# Changing a minibinder against a Lawsonia intracellularis protein

The target is a putative protein synthesis inhibitor from Lawsonia intracellularis.

Target sequence: MINAISAITPVRPIDPYPQNILTNECIYLCELPRDPSTNTIPETIEEQTQQVMKNIEASLAASGLGFHHVTKVSITLVNPSNYKLVKRIYDHFFLGYNPECRFHAASMLREHSQIEVEVVAVKTNDPM

Starting binder: YSEEEELSPVNNPNRLVDLEDPRDIEKVRLALKTGKLTPEQRAFAKAILKGYEYIEEEEEEEKQ

Predicted structure:
């Protein structure tokens, strides 16, 4: 379990942040599709997509947040031909919300993952 | 120092390809047409173009 993320240099910036973040606390999460109960990565892209979204949900909940706090999503695939399947599963988790979502491709991901998901969430969603 | 910036993004494992940026897509098309790609890099490049096609199809449906 990796609890410490370097706050000095984000590894993969999701699109430069054009908005001012001085008024809100933001959380950046980057998750692999590792099943925390077995410490393994599922075999298929369908299983990996489901697992990584569950991992995002758990990490948000650990910070007292949910999917409705998410403002930006970046999804990186090693096989972008899987776009339609991944998008369908992703949309199920974000039912009723529509954060900015952008897709990228990489020739390889850590631990031989087929998908990696990064999110930016705003800790305060206070209607001021 | 900039010569490697003209290399295809499919040759650099540390580079992300933005599937929604036409400039990245054009570099991938060029690499497929003219590049010396390994079979793995070629498969990756083809998968990128397929993913881009799906994204364009989705965007076109939203405009119709």
């Amino acid at each position: 379990m990796i609890n410490a993320i370097s706050a000095i240099t984000p590894v993969r910036p999701i699109d430069p942040y054009p908005q001012n973040i001085l008024t809100n606390e933001c959380i950046y999460l980057c998750e692999l599709p590792r099943d925390p109960s077995t410490n393994t990565i599922p075999e298929t892209i369908e299983e990996q997509t489901q697992q990584v979204m569950k991992n995002i949900e758990a990490s948000l909940a650990a910070s007292g947040l949910g999917f409705h706090h998410v403002t930006k999503v970046s999804i990186t695939l090693v096989n972008p031909s899987n776009y339609k399947l991944v998008k369908r599963i992703y949309d199920h988790f974000f039912l009723g919300y529509n954060p900015e979502c952008r897709f990228h491709a990489a020739s390889m991901l850590r631990e031989h993952s087929q998908i990696e998901v990064e999110v930016v969430a705003v800790k305060t969603n206070d209607p001021m | 120092y900039s010569e490697e910036e003209e290399l295809s993004p499919v040759n650099n494992p540390n580079r992300l390809v933005d599937l929604e940026d036409p400039r990245d897509i054009e570099k991938v098309r060029l690499a497929l047409k003219t590049g010396k790609l390994t079979p793995e890099q070629r498969a990756f490049a083809k998968a990128i173009l397929k993913g881009y096609e799906y994204i364009e199809e989705e965007e076109e449906e939203e405009k119709q």

Every structure here, and every gain, loss or tie in binding, is a computational estimate rather than a measurement.

## Trial 1

Q: Would G51S give us a better binder than the starting design, our reference?

A: No, a far worse one is predicted. G51, in the binder's third helix, only grazes target P80 and S81. Serine hydrogen bonds to the P80 backbone, but binder E57 loses its salt bridge to target K84, and other contacts along the helix go too. Even a small side chain may keep this helix from seating properly.

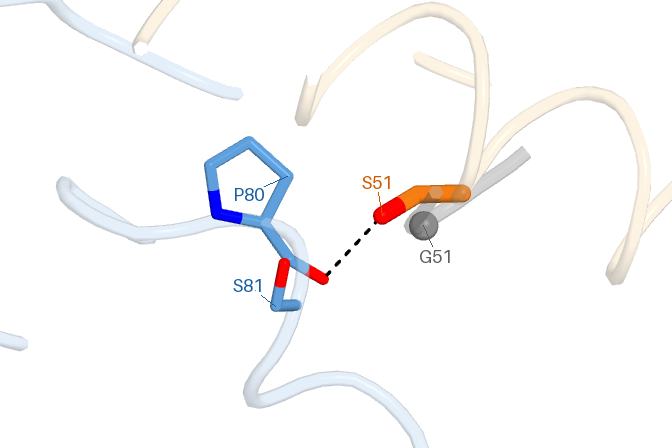
G51S beside target P80 and S81, with the old residue gray, the new one orange and the target's residues blue. Dashes in these pictures mark polar contacts in a single prediction; a bond that most other predictions lack is treated as absent in the text.

## Trial 2

Q: Suppose I48M were present. Would the binder be poorer?

A: Yes, the prediction is poorer. Both side chains rest against target A105 from the third helix, so the contacts leave the loss unexplained. Perhaps branched isoleucine fits more snugly than flexible methionine.

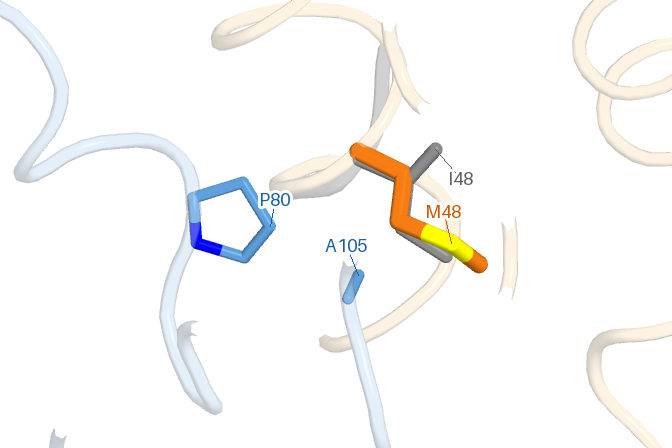
I48M with target P80 and A105.

## Trial 3

Q: Would E20L disrupt binding?

A: Yes, modelled binding is severely disrupted. E20, in a binder loop, lies against target R102 and hydrogen bonds to the backbone of target F103. With leucine, no reliable bound arrangement emerges, plausibly because its side chain cannot form that bond.

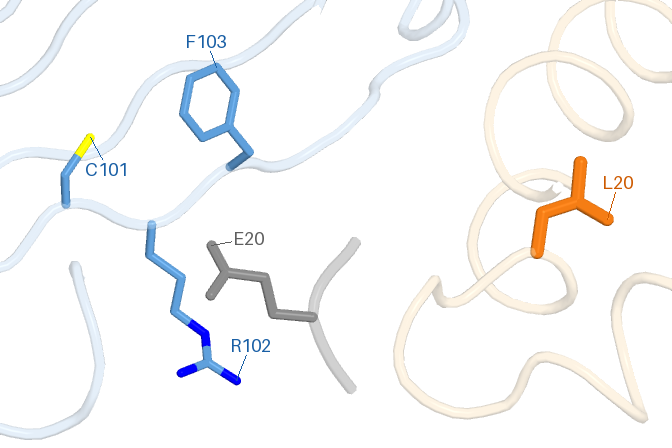
E20L, laid onto the earlier design's pose, with target C101, R102 and F103.

## Trial 4

Q: Does I48F disrupt association with the target?

A: Yes, predicted association suffers greatly. Isoleucine sits against target A105, whereas the phenylalanine variant finds no convincing placement. The ring may be too bulky for this space.

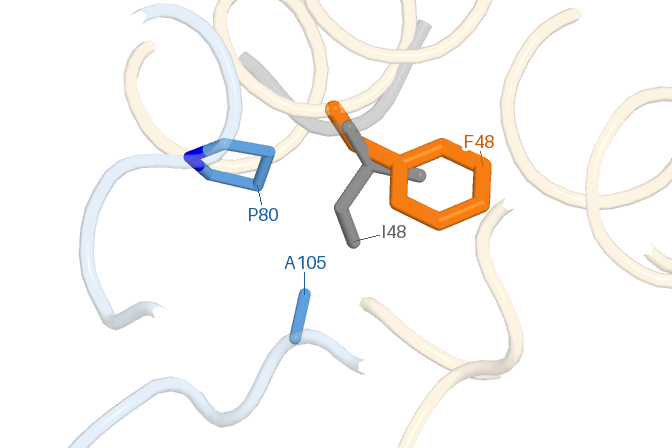
I48F with target P80 and A105.

## Trial 5

Q: Should we worry that L19M might wreck binding?

A: No, it is predicted to leave binding alone. Methionine keeps this loop residue's contacts with target P80, F103, H104 and A105, including the backbone hydrogen bond to F103. Either hydrophobic side chain seems to serve, and the reference keeps leucine.

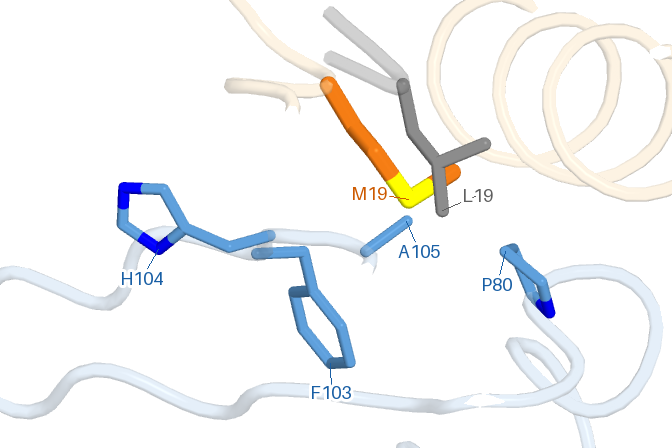
L19M among target P80, F103, H104 and A105.

## Trial 6

Q: If the F44Y variant were made, would it lose its grip?

A: No, its grip is expected to tighten. F44, in the third helix, lies across target A105, A106 and S107. Tyrosine preserves that packing and adds hydrogen bonding to their backbone. Its hydroxyl probably satisfies polar groups that phenylalanine could only cover. This variant becomes the reference.

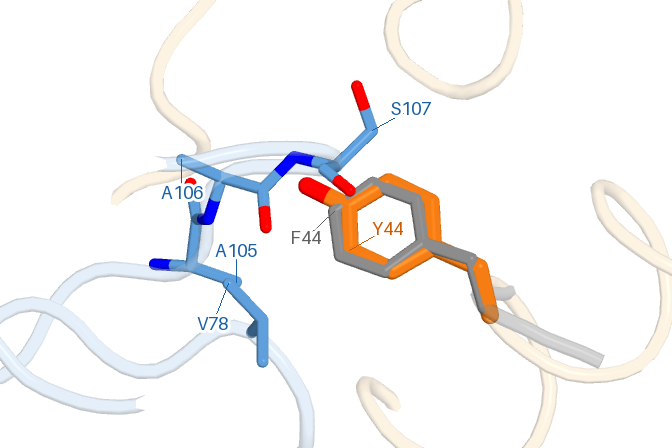
F44Y with target V78, A105, A106 and S107.

## Trial 7

Q: Would D21E give us a better binder?

A: No, the computed result is far worse. Either acid at this loop position only brushes target R102. Yet the binder shifts, touching target A4 and I8, and its Y44 loses the hydrogen bond to target A105. The local contacts do not explain so large an effect.

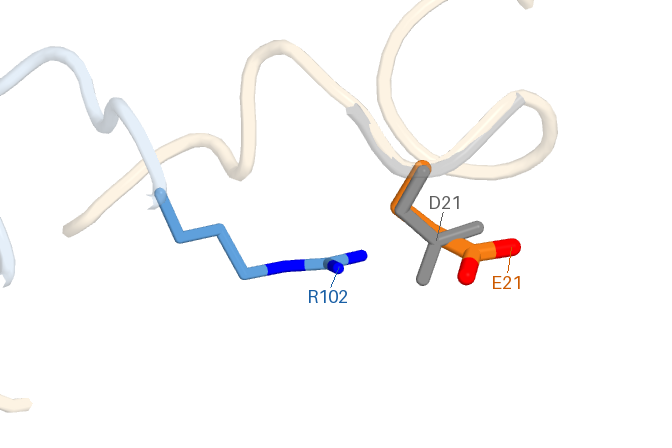
D21E near target R102, with the old binder laid onto the new pose.

## Trial 8

Q: Suppose L16E and A47V were both present. Would the binder be poorer?

A: Yes, it is predicted to be much poorer. In the binder's loop, L16 touches target A106, while glutamate brings a negative charge close to target E118. In the third helix, valine presses on target N79, which alanine scarcely reaches. Binder Y44 and I48 both lose target A105. Repulsion, crowding or both could be responsible.

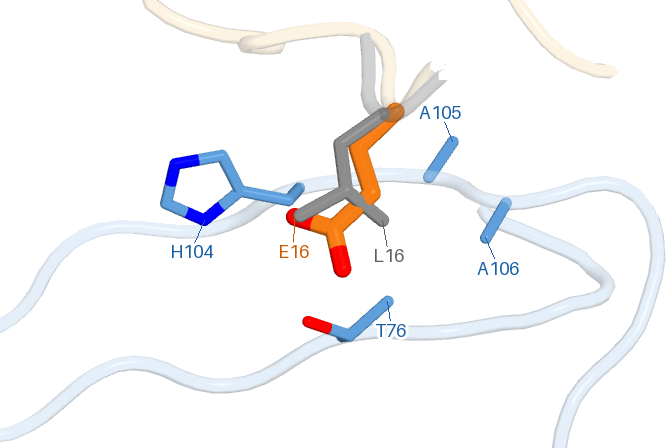
L16E with target T76, H104, A105 and A106.

## Trial 9

Q: Would Y54D disrupt binding?

A: No, modelled binding looks undisturbed. Y54, in the third helix, contacts target S81, Y83 and K84. Aspartate gives up S81 but keeps the others and forms a salt bridge with K84. The ring appears dispensable, though the reference retains it.

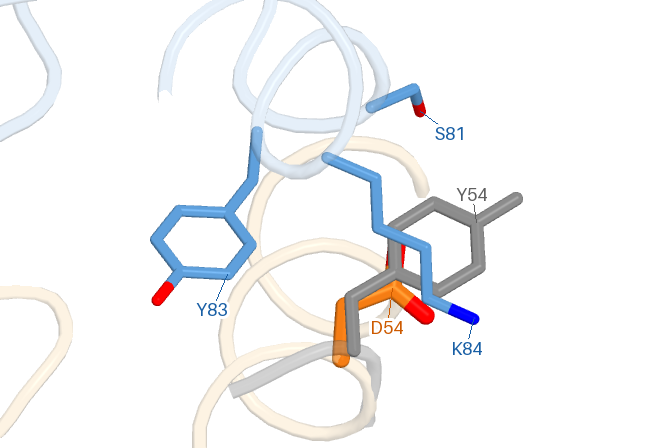
Y54D with target S81, Y83 and K84.

## Trial 10

Q: Do N12R and E58M together disrupt association?

A: Yes, computed association falls sharply, and the binder shifts. Its loop residue N12 skims target S107, and arginine finds no lasting partner. E58, in the third helix, hydrogen bonds to target Y83 and forms a salt bridge with target K87; methionine merely leans on Y83 and K84. Losing those polar links is a plausible cause, but neither change is tested alone.

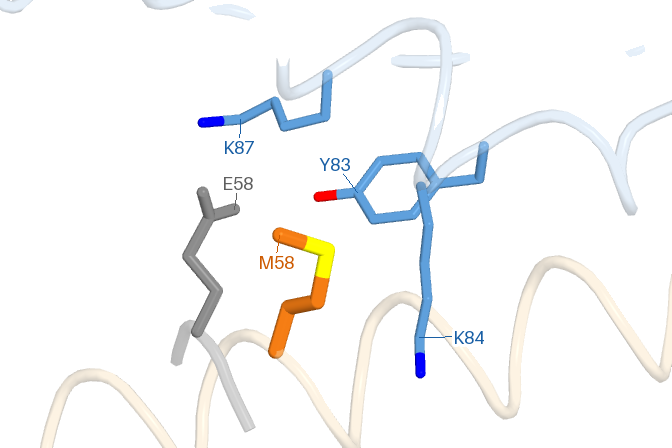
E58M with target Y83, K84 and K87.

## Trial 11

Q: Should we worry that E20Y might wreck binding?

A: Yes, binding is predicted to worsen. Tyrosine lies against target R102 and F103 but lacks glutamate's hydrogen bond to the F103 backbone. The binder shifts, and its L19 and Y44 lose interactions with target A105. Packing apparently cannot replace that bond.

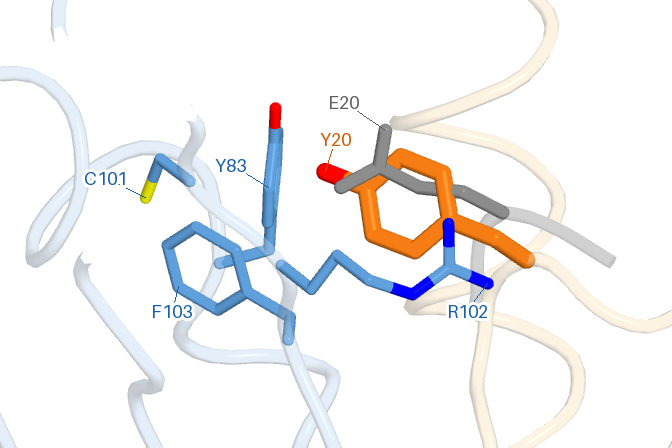
E20Y with target Y83, C101, R102 and F103.

## Trial 12

Q: If the E20V variant were made, would it lose its grip?

A: Yes, its predicted grip loosens greatly, leaving no dependable model of the complex. Like leucine, valine has no polar tip to offer the backbone of target F103, which again suggests that glutamate's hydrogen bond matters.

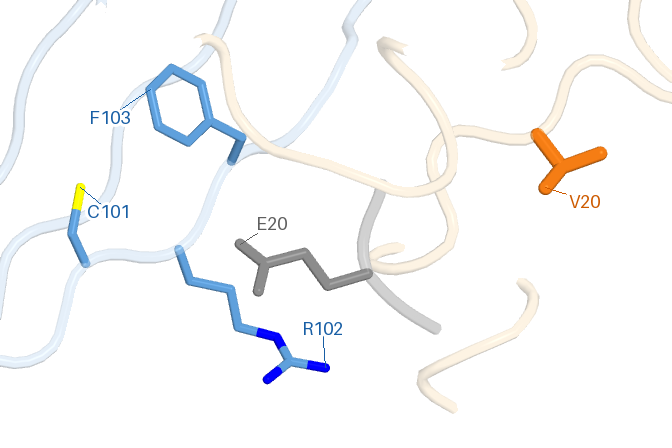
E20V, laid onto the earlier design's pose, with target C101, R102 and F103.

## Trial 13

Q: Would Y54I give us a better binder?

A: No, a worse one is expected. Isoleucine keeps target Y83 but lets go of S81 and K84. Binder E57 and E58 also lose their salt bridges to target K84 and K87. Since aspartate is tolerated here, the trouble is probably the lost hold on these lysines rather than the missing ring.

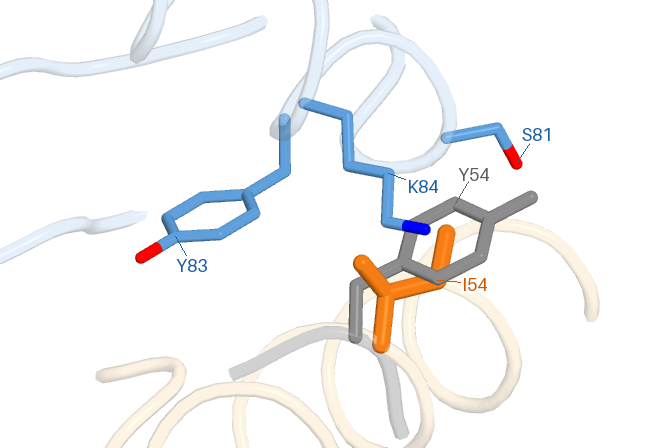
Y54I with target S81, Y83 and K84.

## Trial 14

Q: Suppose Y1F and L16R were both present. Would the binder be poorer?

A: No, the prediction is a better binder. Its first residue has no persistent target contact in either form. At position 16, leucine's contact with target A106 gives way to arginine's hydrogen bond with target T76 and salt bridges with target E116 and E118. Matching this acidic patch is the likelier explanation, although the changes are not separated. Both enter the reference.

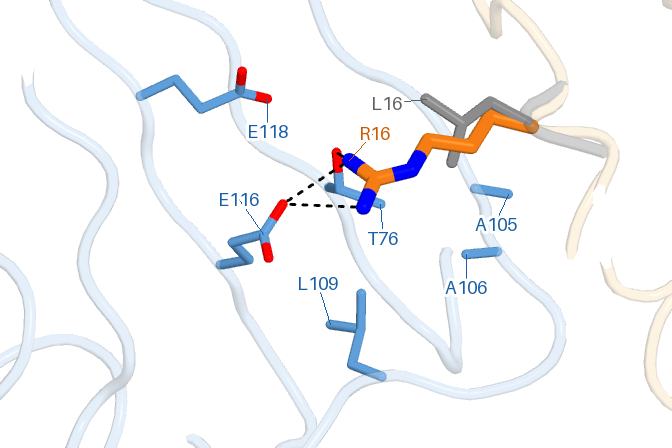
L16R with target T76, A105, A106, L109, E116 and E118.

## Trial 15

Q: Would E20Q disrupt binding?

A: No, predicted binding is about the same. Glutamine still rests on target R102 and hydrogen bonds to the F103 backbone, though binder L19 slips off target A105. Position 20 therefore seems to need a polar group at the right reach more than a charge. The reference keeps glutamate.

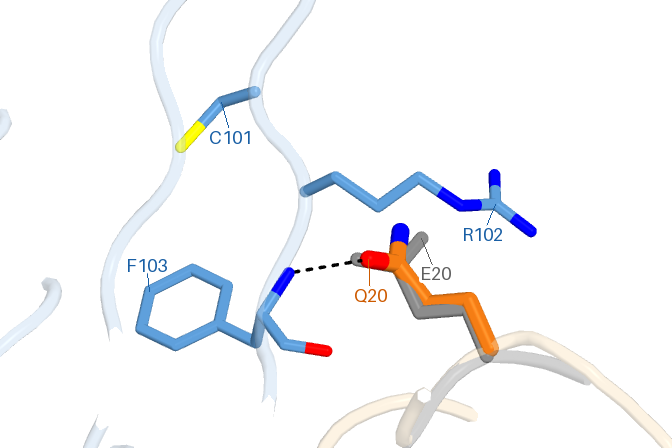
E20Q with target C101, R102 and F103.

## Trial 16

Q: Does V17L disrupt association?

A: Yes, association weakens in the model. Both residues pair their backbone with that of target A105, but with leucine, neighbouring binder D18 no longer packs against target R102. Valine's preference for an extended backbone may help align this loop with the target's strand.

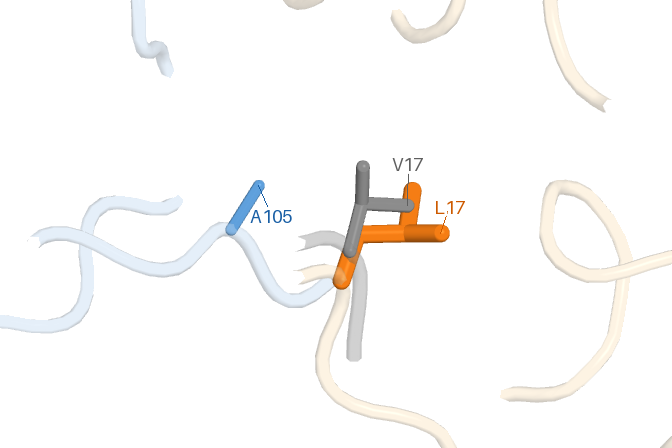
V17L beside target A105.

## Trial 17

Q: With Y1F and L16R now in place, should we worry about Y54D?

A: No, it again seems to leave predicted binding alone. Aspartate loses tyrosine's contact with target S81 and keeps Y83 and K84, this time without a salt bridge. That bridge thus seems unnecessary for the tie. Tyrosine stays.

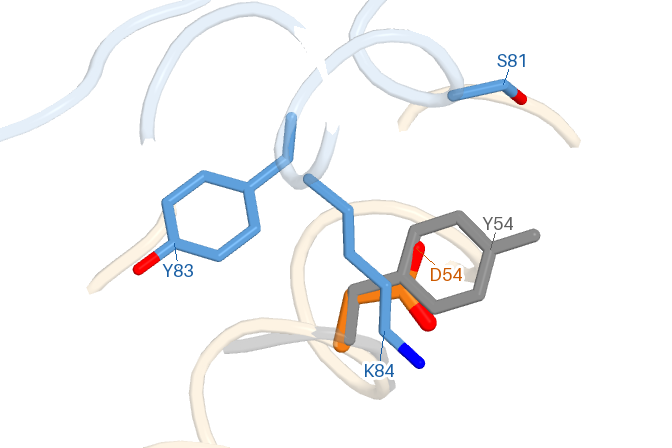
Y54D with target S81, Y83 and K84.

## Trial 18

Q: If the P9L variant were made, would it lose its grip?

A: No, its grip is computed to tighten. Neither residue at this position in the binder's first helix holds a steady target contact, but binder P13 now meets target M108. Removing proline may let the chain settle differently, an indirect effect at most. The change joins the reference.

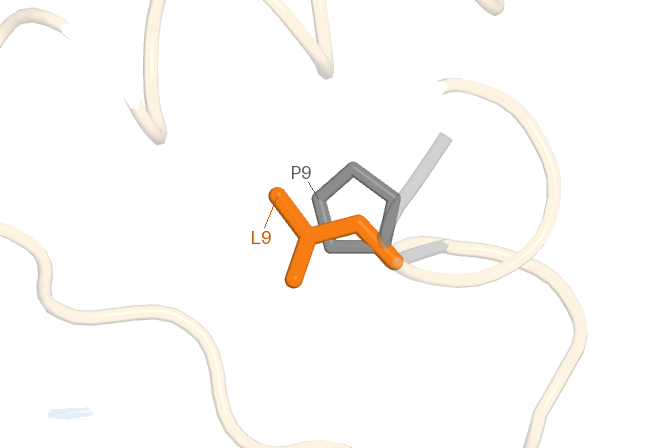
P9L, with no target residue close enough to be drawn.

## What this target wants

The best design carries Y1F, P9L, L16R and F44Y. It has a confidently modelled interface and is predicted to bind far better than the starting binder.

Final binder: FSEEEELSLVNNPNRRVDLEDPRDIEKVRLALKTGKLTPEQRAYAKAILKGYEYIEEEEEEEKQ

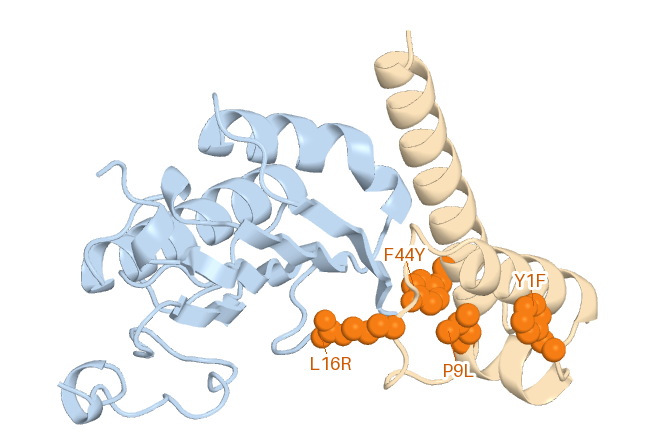
The whole final complex, with the target pale blue, the binder pale orange and side chains that differ from the start as orange spheres.

The predictions favor a binder loop that runs along the target's strand, with the backbones of binder V17 and L19 bonded to target A105 and F103. Valine is preferred over leucine at 17, while 19 accepts leucine or methionine. Binder D18 pairs with target R102. Position 20 does best with glutamate or glutamine bonding to the F103 backbone, and poorly with leucine, valine or tyrosine. At 21, aspartate is strongly preferred over glutamate. Arginine at 16, facing target E116 and E118, looks favorable and an acid there looks risky, though each is tested only alongside another change.

In the binder's third helix, the predictions favor tyrosine at 44 to bond with the target backbone from A105 to S107. They also favor isoleucine at 48 and glycine at 51, where the bulkier replacements tried all fare worse. Position 54 takes tyrosine or aspartate, both of which reach target K84, in preference to isoleucine. The acids at binder 57 and 58 seem worth keeping opposite target K84 and K87. Away from direct contact, leucine is favored over proline at binder position 9.